Side-chain edits in an antibody Fv against RNA polymerase subunit alpha

The target was DNA-directed RNA polymerase subunit alpha from Planctomycetota, possibly a single domain of it.

Target sequence (residues cited without a prefix): MPRIPLNSVDQQHDDLLAKLEMSTAEIGLTVRTTNCLEEKGIFTVRDLLNCTPADLLSISNFGEKTLDEVYSALEGVGFYRHTRQLARATAVAV

Starting Fv (heavy chain H: and light chain L:, each numbered sequentially): VH: EVQLVESGAEVKKPGSSVKVSCKASGDNFKFYITSWVRQAPGQGLEWMGGILPVIGKINYAQKFQGRVTITADESTSTAYMELSSLRSEDTAVYYCARSEGEYEYLGEGPYNMAVWGQGTTVTVSS VL: QSALTQPASVSGSLGQSVTISCTGSSSDIGYYGSVSWYQQHPGKAPNLMIYDTNRASGVSNRFSGSKSGNTASLTISGLQAEDEADYYCSSIGSNYRGVFGGGTKLTVL

This is the structural model for those sequences.
């Protein structure tokens, strides 16, 4: 967010809302991957976050490599899988 | 401080459905995971499912898949849990609970359920 | 497998320390799992005490959480009468669903 900062809660919510509307291309997915997703009506980060790994793997020409590409791109914008929660936990002391 | 206020106690016949509401105070309801947890008399806690309204993500425990429906109304800051095809073993206290969300963990399961409703007793008897 | 195993009961004397264990699979507790601990007094809603290894707001420093391998532990030092309650661990299973342990009744002698 390149704007004057809001309080931390409002800033986090504004960041989240902006990220949810990013297209699959905006997060750095290849044209091939984006085309696969769009054929199934998956256009945005919000749409991706509503898919299970099984949903995505059911797409034609969408295998484990493509799934890894998607999750790496999501991590690049701050959406982490459950298995990374401890590594990313930030203690807010007090 | 957020408070969760649940709907009142229910007495139901086997085979019917129950819908429990959970109204959250304060702002930003859609950015937090609201979970449903039940506890039968003398038994432990059992997670039923949860909802994150901002992305529309709903997860159900496998045991309740097909019988439970969790919804949310953002305009009233209220979550709902409906359990169908009730049996006597569904007699329990039903809690709603809110996780403190880090927005980077959206769509992950519920942890750190810091705020709890008072519980809704549902009794299923003929 | 998402089952979390807790002892059915533990006991300790006033002023002593007790530890309650919670054992699960590597995907439930191991290096990547988040574990929380809840205290429940009879007739009351559960109360969050520990999330991962952090104390929830307002929780006494007599309560601490730790994790080693696939076992999480809640330690309560300086036992007081009001610590007598049921304690539940919880985790996010490998399918991103919540799960609770079976609960541990703590008796303060």
């Amino acid at each position: 967010m390149p704007r004057i900062p809001l309080n931390s809660v409002d800033q986090q919510h504004d960041d989240l809302l902006a990220k949810l509307e990013m297209s699959t291309a905006e997060i750095g997915l290849t044209v091939r991957t984006t085309n696969c997703l769009e054929e199934k009506g998956i256009f945005t980060v919000r749409d991706l976050l509503n898919c299970t790994p099984a949903d995505l793997l059911s797409i034609s020409n969408f295998g484990e490599k493509t799934l890894d590409e998607v999750y790496s791109a999501l991590e690049g914008v701050g959406f982490y899988r459950h298995t990374r929660q401890l590594a990313r936990a930030t203690a807010v002391a007090v | 401080e957020v408070q969760l206020v649940e709907s009142g106690a229910e007495v139901k016949k086997p085979g019917s459905s129950v819908k429990v509401s959970c109204k959250a105070s304060g702002d930003n309801f859609k950015f937090y995971i609201t979970s449903w947890v039940r506890q039968a008399p003398g038994q432990g806690l059992e997670w039923m499912g949860g909802i994150l309204p901002v992305i529309g993500k709903i997860n159900y425990a496998q045991k309740f898949q097909g019988r439970v429906t969790i919804t949310a109304d953002e305009s009233t800051s209220t979550a709902y849990m409906e359990l169908s095809s009730l049996r006597s073993e569904d007699t329990a206290v039903y809690y709603c609970a809110r996780s403190e969300g880090e927005y980077e963990y959206l769509g992950e399961g519920p942890y750190n359920m810091a705020v709890w409703g008072q519980g809704t007793t549902v009794t299923v008897s003929s | 497998q998402s089952a979390l195993t807790q002892p059915a009961s533990v006991s300790g004397s006033l002023g002593q320390s007790v530890t309650i264990s919670c054992t699960g699979s590597s995907s439930d507790i191991g290096y990547y799992g988040s574990v929380s601990w809840y205290q429940q007094h009879p007739g009351k809603a559960p109360n969050l005490m520990i999330y991962d290894t952090n104390r929830a707001s307002g929780v006494s420093n007599r309560f601490s959480g730790s994790k080693s391998g696939n076992t999480a532990s809640l330690t309560i030092s300086g036992l007081q009468a009001e610590d007598e309650a049921d304690y539940y661990c919880s985790s996010i299973g490998s399918n991103y669903r919540g799960v609770f342990g079976g609960g541990t009744k703590l008796t303060v002698l």

Every structure and binding effect described here was computed, and none was measured.

The first variant changed Y to Q at position H:103 and I to Y at position L:92, and its predicted affinity matched that of the starting design, which remained the parent. H:Y103 had rested against target Q12 and L16, and L:I92 against target H82. Neither replacement held a contact, but the Fv moved, bringing H:E102 to target H13 and H:L106 to F79, perhaps in compensation.

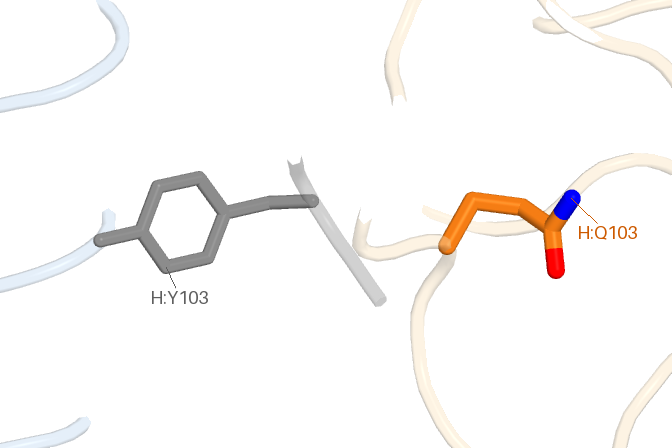
Y to Q at H:103, overlaid with the old side chain gray and the new orange; target residues, elsewhere blue, are too distant to appear. Only one of the repeated predictions is pictured each time, with dashes for its possible hydrogen bonds; the text goes by what most predictions agree on, which may be fewer bonds.

Changing I to Y at position H:55 sharply decreased predicted affinity. In CDR-H2, H:I55 had nestled against target L20 and L49 while its backbone hydrogen-bonded to N50. The variant could not be placed reliably, suggesting that this aliphatic patch does not accommodate a bulky phenol ring.

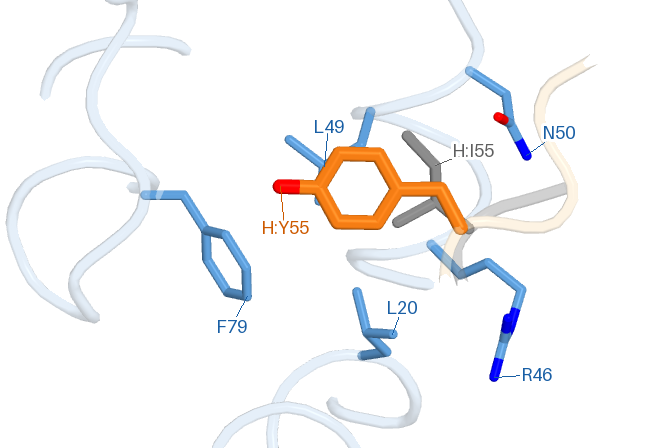
I to Y at H:55, with target L20, L49 and N50.

With E to G at position H:104, the prediction was essentially unchanged. A backbone hydrogen bond to target Y80 gave way to glancing contact, while H:L106 reached F79. The glutamate appeared dispensable, though the edit was not kept.

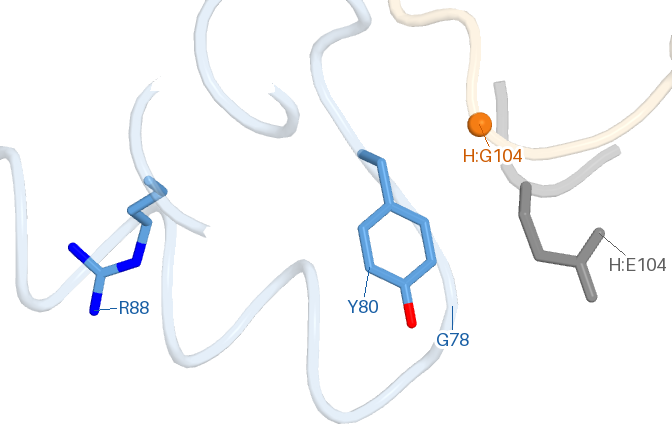
E to G at H:104, with target G78, Y80 and R88.

A variant combining V to I at position H:54, S to F at position L:34 and I to L at position L:92 underperformed in silico. H:I54 kept the backbone bond to target R46 but lay against L17 instead of L16. L:L92 lost hold of target H82, and L:F34 only grazed L86. Even conservative changes of shape may have disturbed the fit, although no edit was isolated.

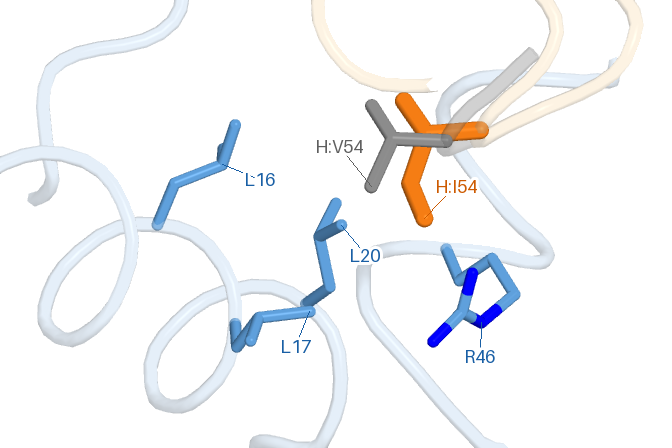
V to I at H:54, with target L16, L17, L20 and R46.

Together, V to Y at position H:54, I to D at position H:55 and L to D at position H:106 came out far behind in the prediction. No dependable binding geometry emerged. A ring in place of the valine beside target L16 may have crowded the site, and burying a carboxylate against L20 and L49 would be costly.

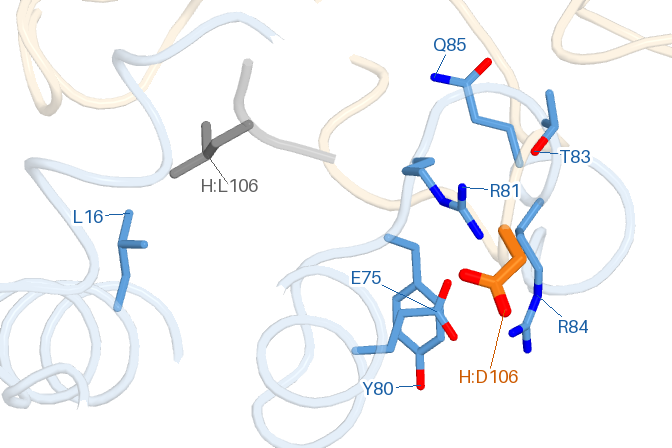
L to D at H:106, overlaid on the parent's pose, with target Y80, R81 and Q85.

Changing Y to A at position H:103 left predicted affinity about level, and the parent stood. Contacts with target Q12 and L16 vanished and H:F31 left L17, while H:E102 gained a hydrogen bond to target H13. As with glutamine, the tyrosine seemed to offer little that a rearrangement could not replace.

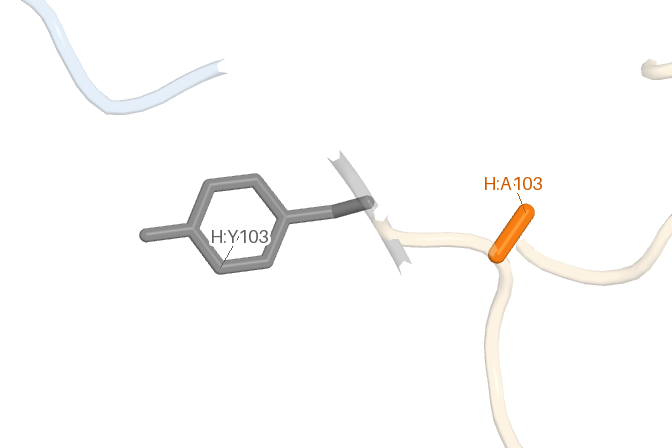
Y to A at H:103, with the parent overlaid on the new pose.

The edit G to Y at position L:30 also tied with the parent in silico and was dropped. The glycine had no lasting contact, and the ring merely brushed target L86, probably too peripheral to matter. H:L106 again reached F79, without evident benefit.

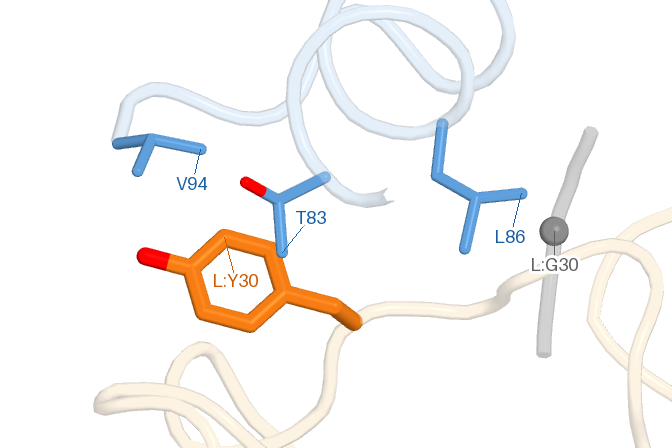
G to Y at L:30, overlaid, with target T83, L86 and V94.

Predicted affinity decreased with V to I at position H:54, I to L at position H:55 and Y to L at position H:111. Both CDR-H2 backbone bonds survived, but H:L55 gave up target L20, H:I54 moved to L17 and L20, and H:Y103 lost L16. Position H:111 engaged nothing before or after. Hydrophobicity alone seemed insufficient here, with side-chain shape probably mattering too.

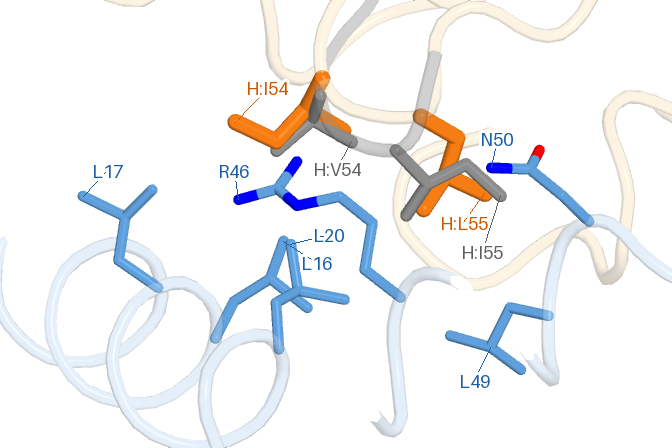
V to I at H:54 and I to L at H:55, with target L17, L20 and L49.

Pairing V to Q at position H:54 with I to H at position H:55 underperformed by a wide margin in silico. The complex could not be modelled with confidence. Polar groups facing target L16, L20 and L49 would presumably shed water without finding hydrogen-bond partners.

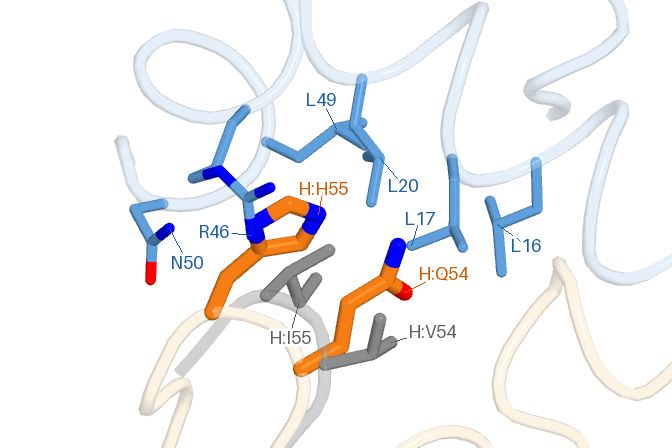
V to Q at H:54 and I to H at H:55, overlaid on the parent's pose, with target L16, L20 and L49.

The combination of K to R at position H:57, E to N at position H:104 and Y to D at position L:32 came out ahead in the prediction and became the parent. H:R57 kept lysine's hydrogen bond to the target L49 backbone and added packing and a backbone bond with N50. H:N104 traded the Y80 bond for one to Q85. Where tyrosine had simply leaned on T83, L:D32 also hydrogen-bonded to it and reached target H82. In the adjusted pose, H:E102 bonded to target H13 and L:Y96 met T52. Better polar pairing plausibly helped, but the credit could not be divided.

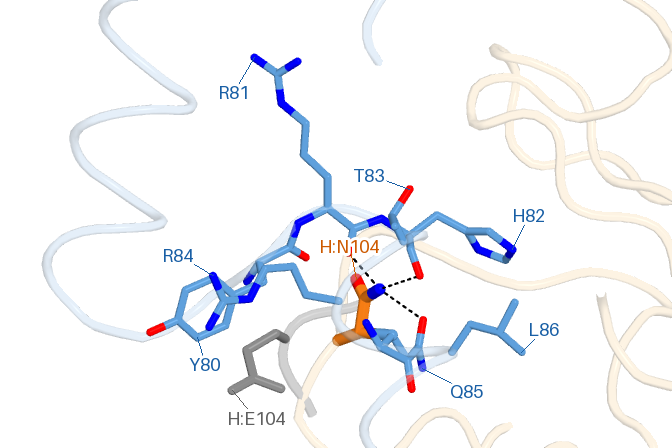
E to N at H:104, overlaid, with target Y80, H82 and Q85.

On this background, Y to F at position H:103 increased predicted affinity and was carried forward. The tyrosine had by then only skimmed target L16, F79 and Y80, whereas phenylalanine settled against L16 and F79. Removing the hydroxyl probably let the ring enter a nonpolar patch, an opportunity that glutamine and alanine could not have used.

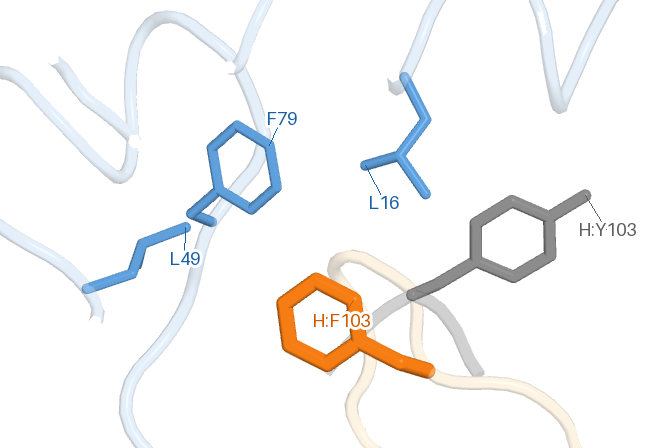
Y to F at H:103, overlaid, with target L16, L49 and F79.

A variant with G to Y at position H:56, G to R at position H:107 and Y to L at position L:31 drew level in the prediction and was set aside. The enlarged side chains stayed marginal, H:Y56 near target N50 and H:R107 near R81 to T83, while L:L31 lost a faint contact with T83. Gains elsewhere, including H:I55 against R46, may have offset losses such as the bond from H:R57 to L49.

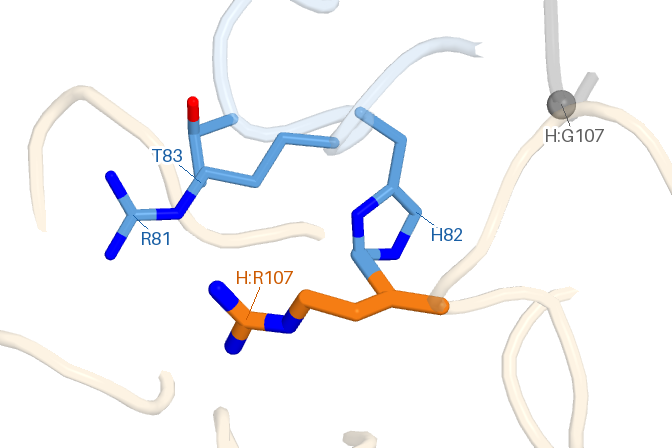
G to R at H:107, overlaid, with target R81, H82 and T83.

Changing F to Y at position H:31 and L to S at position H:106 made no clear difference in silico, so the parent was retained. H:Y31 lost target L17 but still covered target H13 and L16, suggesting that either ring could serve. H:S106, like the leucine, remained at the fringe.

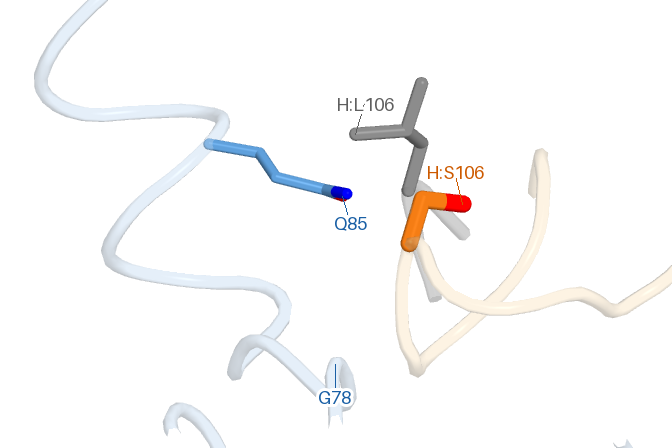
L to S at H:106, with target G78 and Q85.

With F to V at position H:31 and Y to W at position L:96, predicted affinity decreased steeply. Valine kept target L16 but lost target H13 and L17, and the H:E102 bond to that histidine and the H:F103 contact with L16 also disappeared. Tryptophan spread across L49 to P53, where tyrosine had engaged T52. Its broader footprint did not rescue the variant, and either the missing ring at H:31 or the added bulk at L:96 may have displaced the Fv.

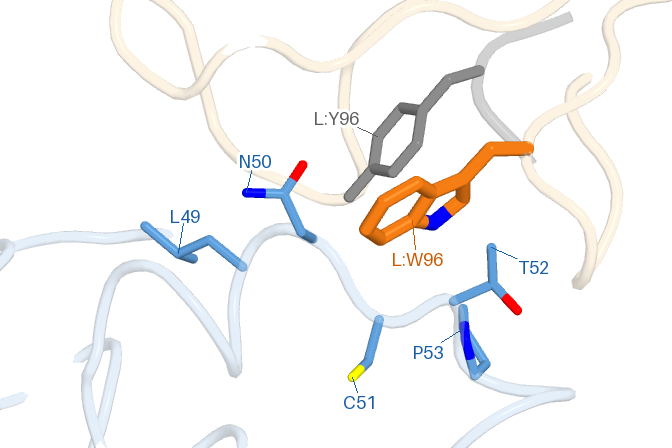
Y to W at L:96, with target L49 through P53.

The edits P to Y at position H:110 and S to D at position L:94 outperformed the parent in silico, and both were kept. L:D94 lay against target P53, which serine had only approached, and the backbones of neighbouring L:I92 and L:G93 gained hydrogen bonds to target H82. CDR-L3 thus seemed better seated. Neither residue at H:110 held a contact, though replacing proline could have helped through loop conformation.

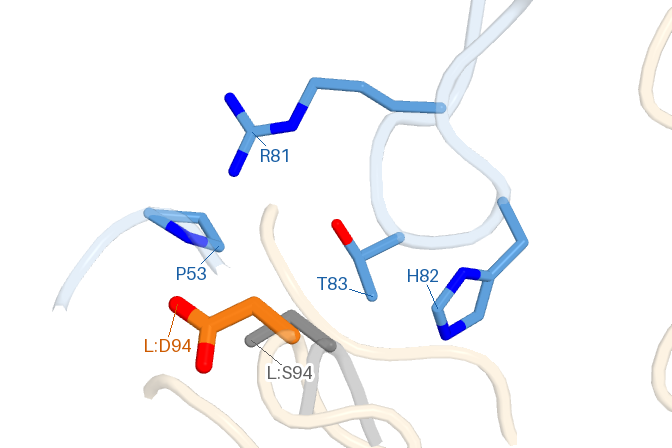
S to D at L:94, with target P53, R81, H82 and T83.

A variant carrying V to T at position H:54, D to T at position L:52 and G to T at position L:93 came out behind in the prediction. H:T54 lost the backbone bond to target R46, and the bonds from L:92 and L:93 to target H82 disappeared. Position L:52 stayed disengaged. A hydroxyl among the target leucines, or a branched residue replacing flexible glycine, could each explain the decline.

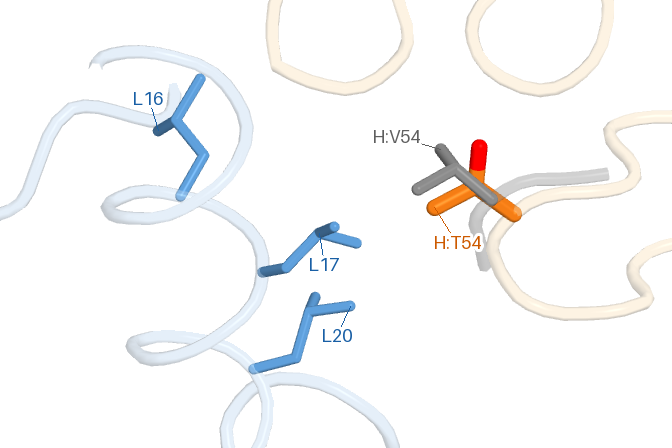
V to T at H:54, with target L16, L17 and L20.

Combining V to F at position H:54, I to Q at position H:55 and Y to M at position L:96 greatly decreased predicted affinity. No trustworthy pose remained to explain it. The edits did remove the isoleucine facing target L20 and L49, along with a tyrosine that had bonded to the C51 backbone and lain against target T52 and H82.

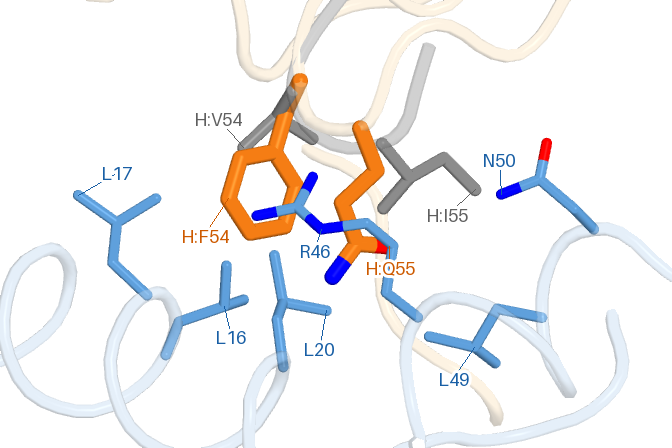
V to F at H:54 and I to Q at H:55, overlaid on the parent's pose, with target L20, R46 and L49.

The best design therefore carried H:R57, H:F103, H:N104, H:Y110, L:D32 and L:D94. It came out far ahead of the start in the prediction, with a confidently modelled interface.

Final sequence: VH: EVQLVESGAEVKKPGSSVKVSCKASGDNFKFYITSWVRQAPGQGLEWMGGILPVIGRINYAQKFQGRVTITADESTSTAYMELSSLRSEDTAVYYCARSEGEFNYLGEGYYNMAVWGQGTTVTVSS VL: QSALTQPASVSGSLGQSVTISCTGSSSDIGYDGSVSWYQQHPGKAPNLMIYDTNRASGVSNRFSGSKSGNTASLTISGLQAEDEADYYCSSIGDNYRGVFGGGTKLTVL

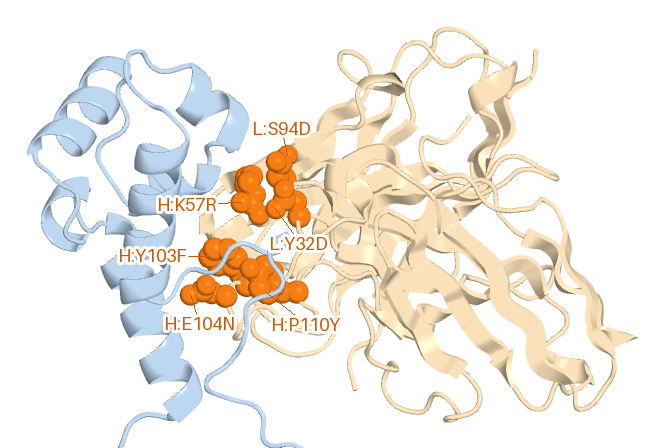
The final complex, with the target pale blue, the binder pale orange and the changed side chains as orange spheres.

The predictions favored a closely fitted nonpolar core: valine at H:54, with its backbone bonded to target R46, and isoleucine at H:55, against L20 and L49 and bonded to N50. Every variant that altered either fell behind, although only tyrosine at H:55 was tested alone. Beside them, the preferred residues were an aromatic at H:31, over target H13 and L16, and phenylalanine at H:103, against L16 and F79.

Around that core, the favored design relied on polar recognition. H:R57 bonded to the target L49 backbone, H:E102 to target H13, L:Y96 to the C51 backbone, and the L:I92 and L:G93 backbones to target H82, while L:D94 met P53 and H:E108 formed a salt bridge with R88. The predictions argued against bulky, polar or differently branched residues at H:54 and H:55 and, less certainly, against shrinking H:31 or replacing L:G93 or L:Y96. Adding large side chains at the fringe brought no predicted gain.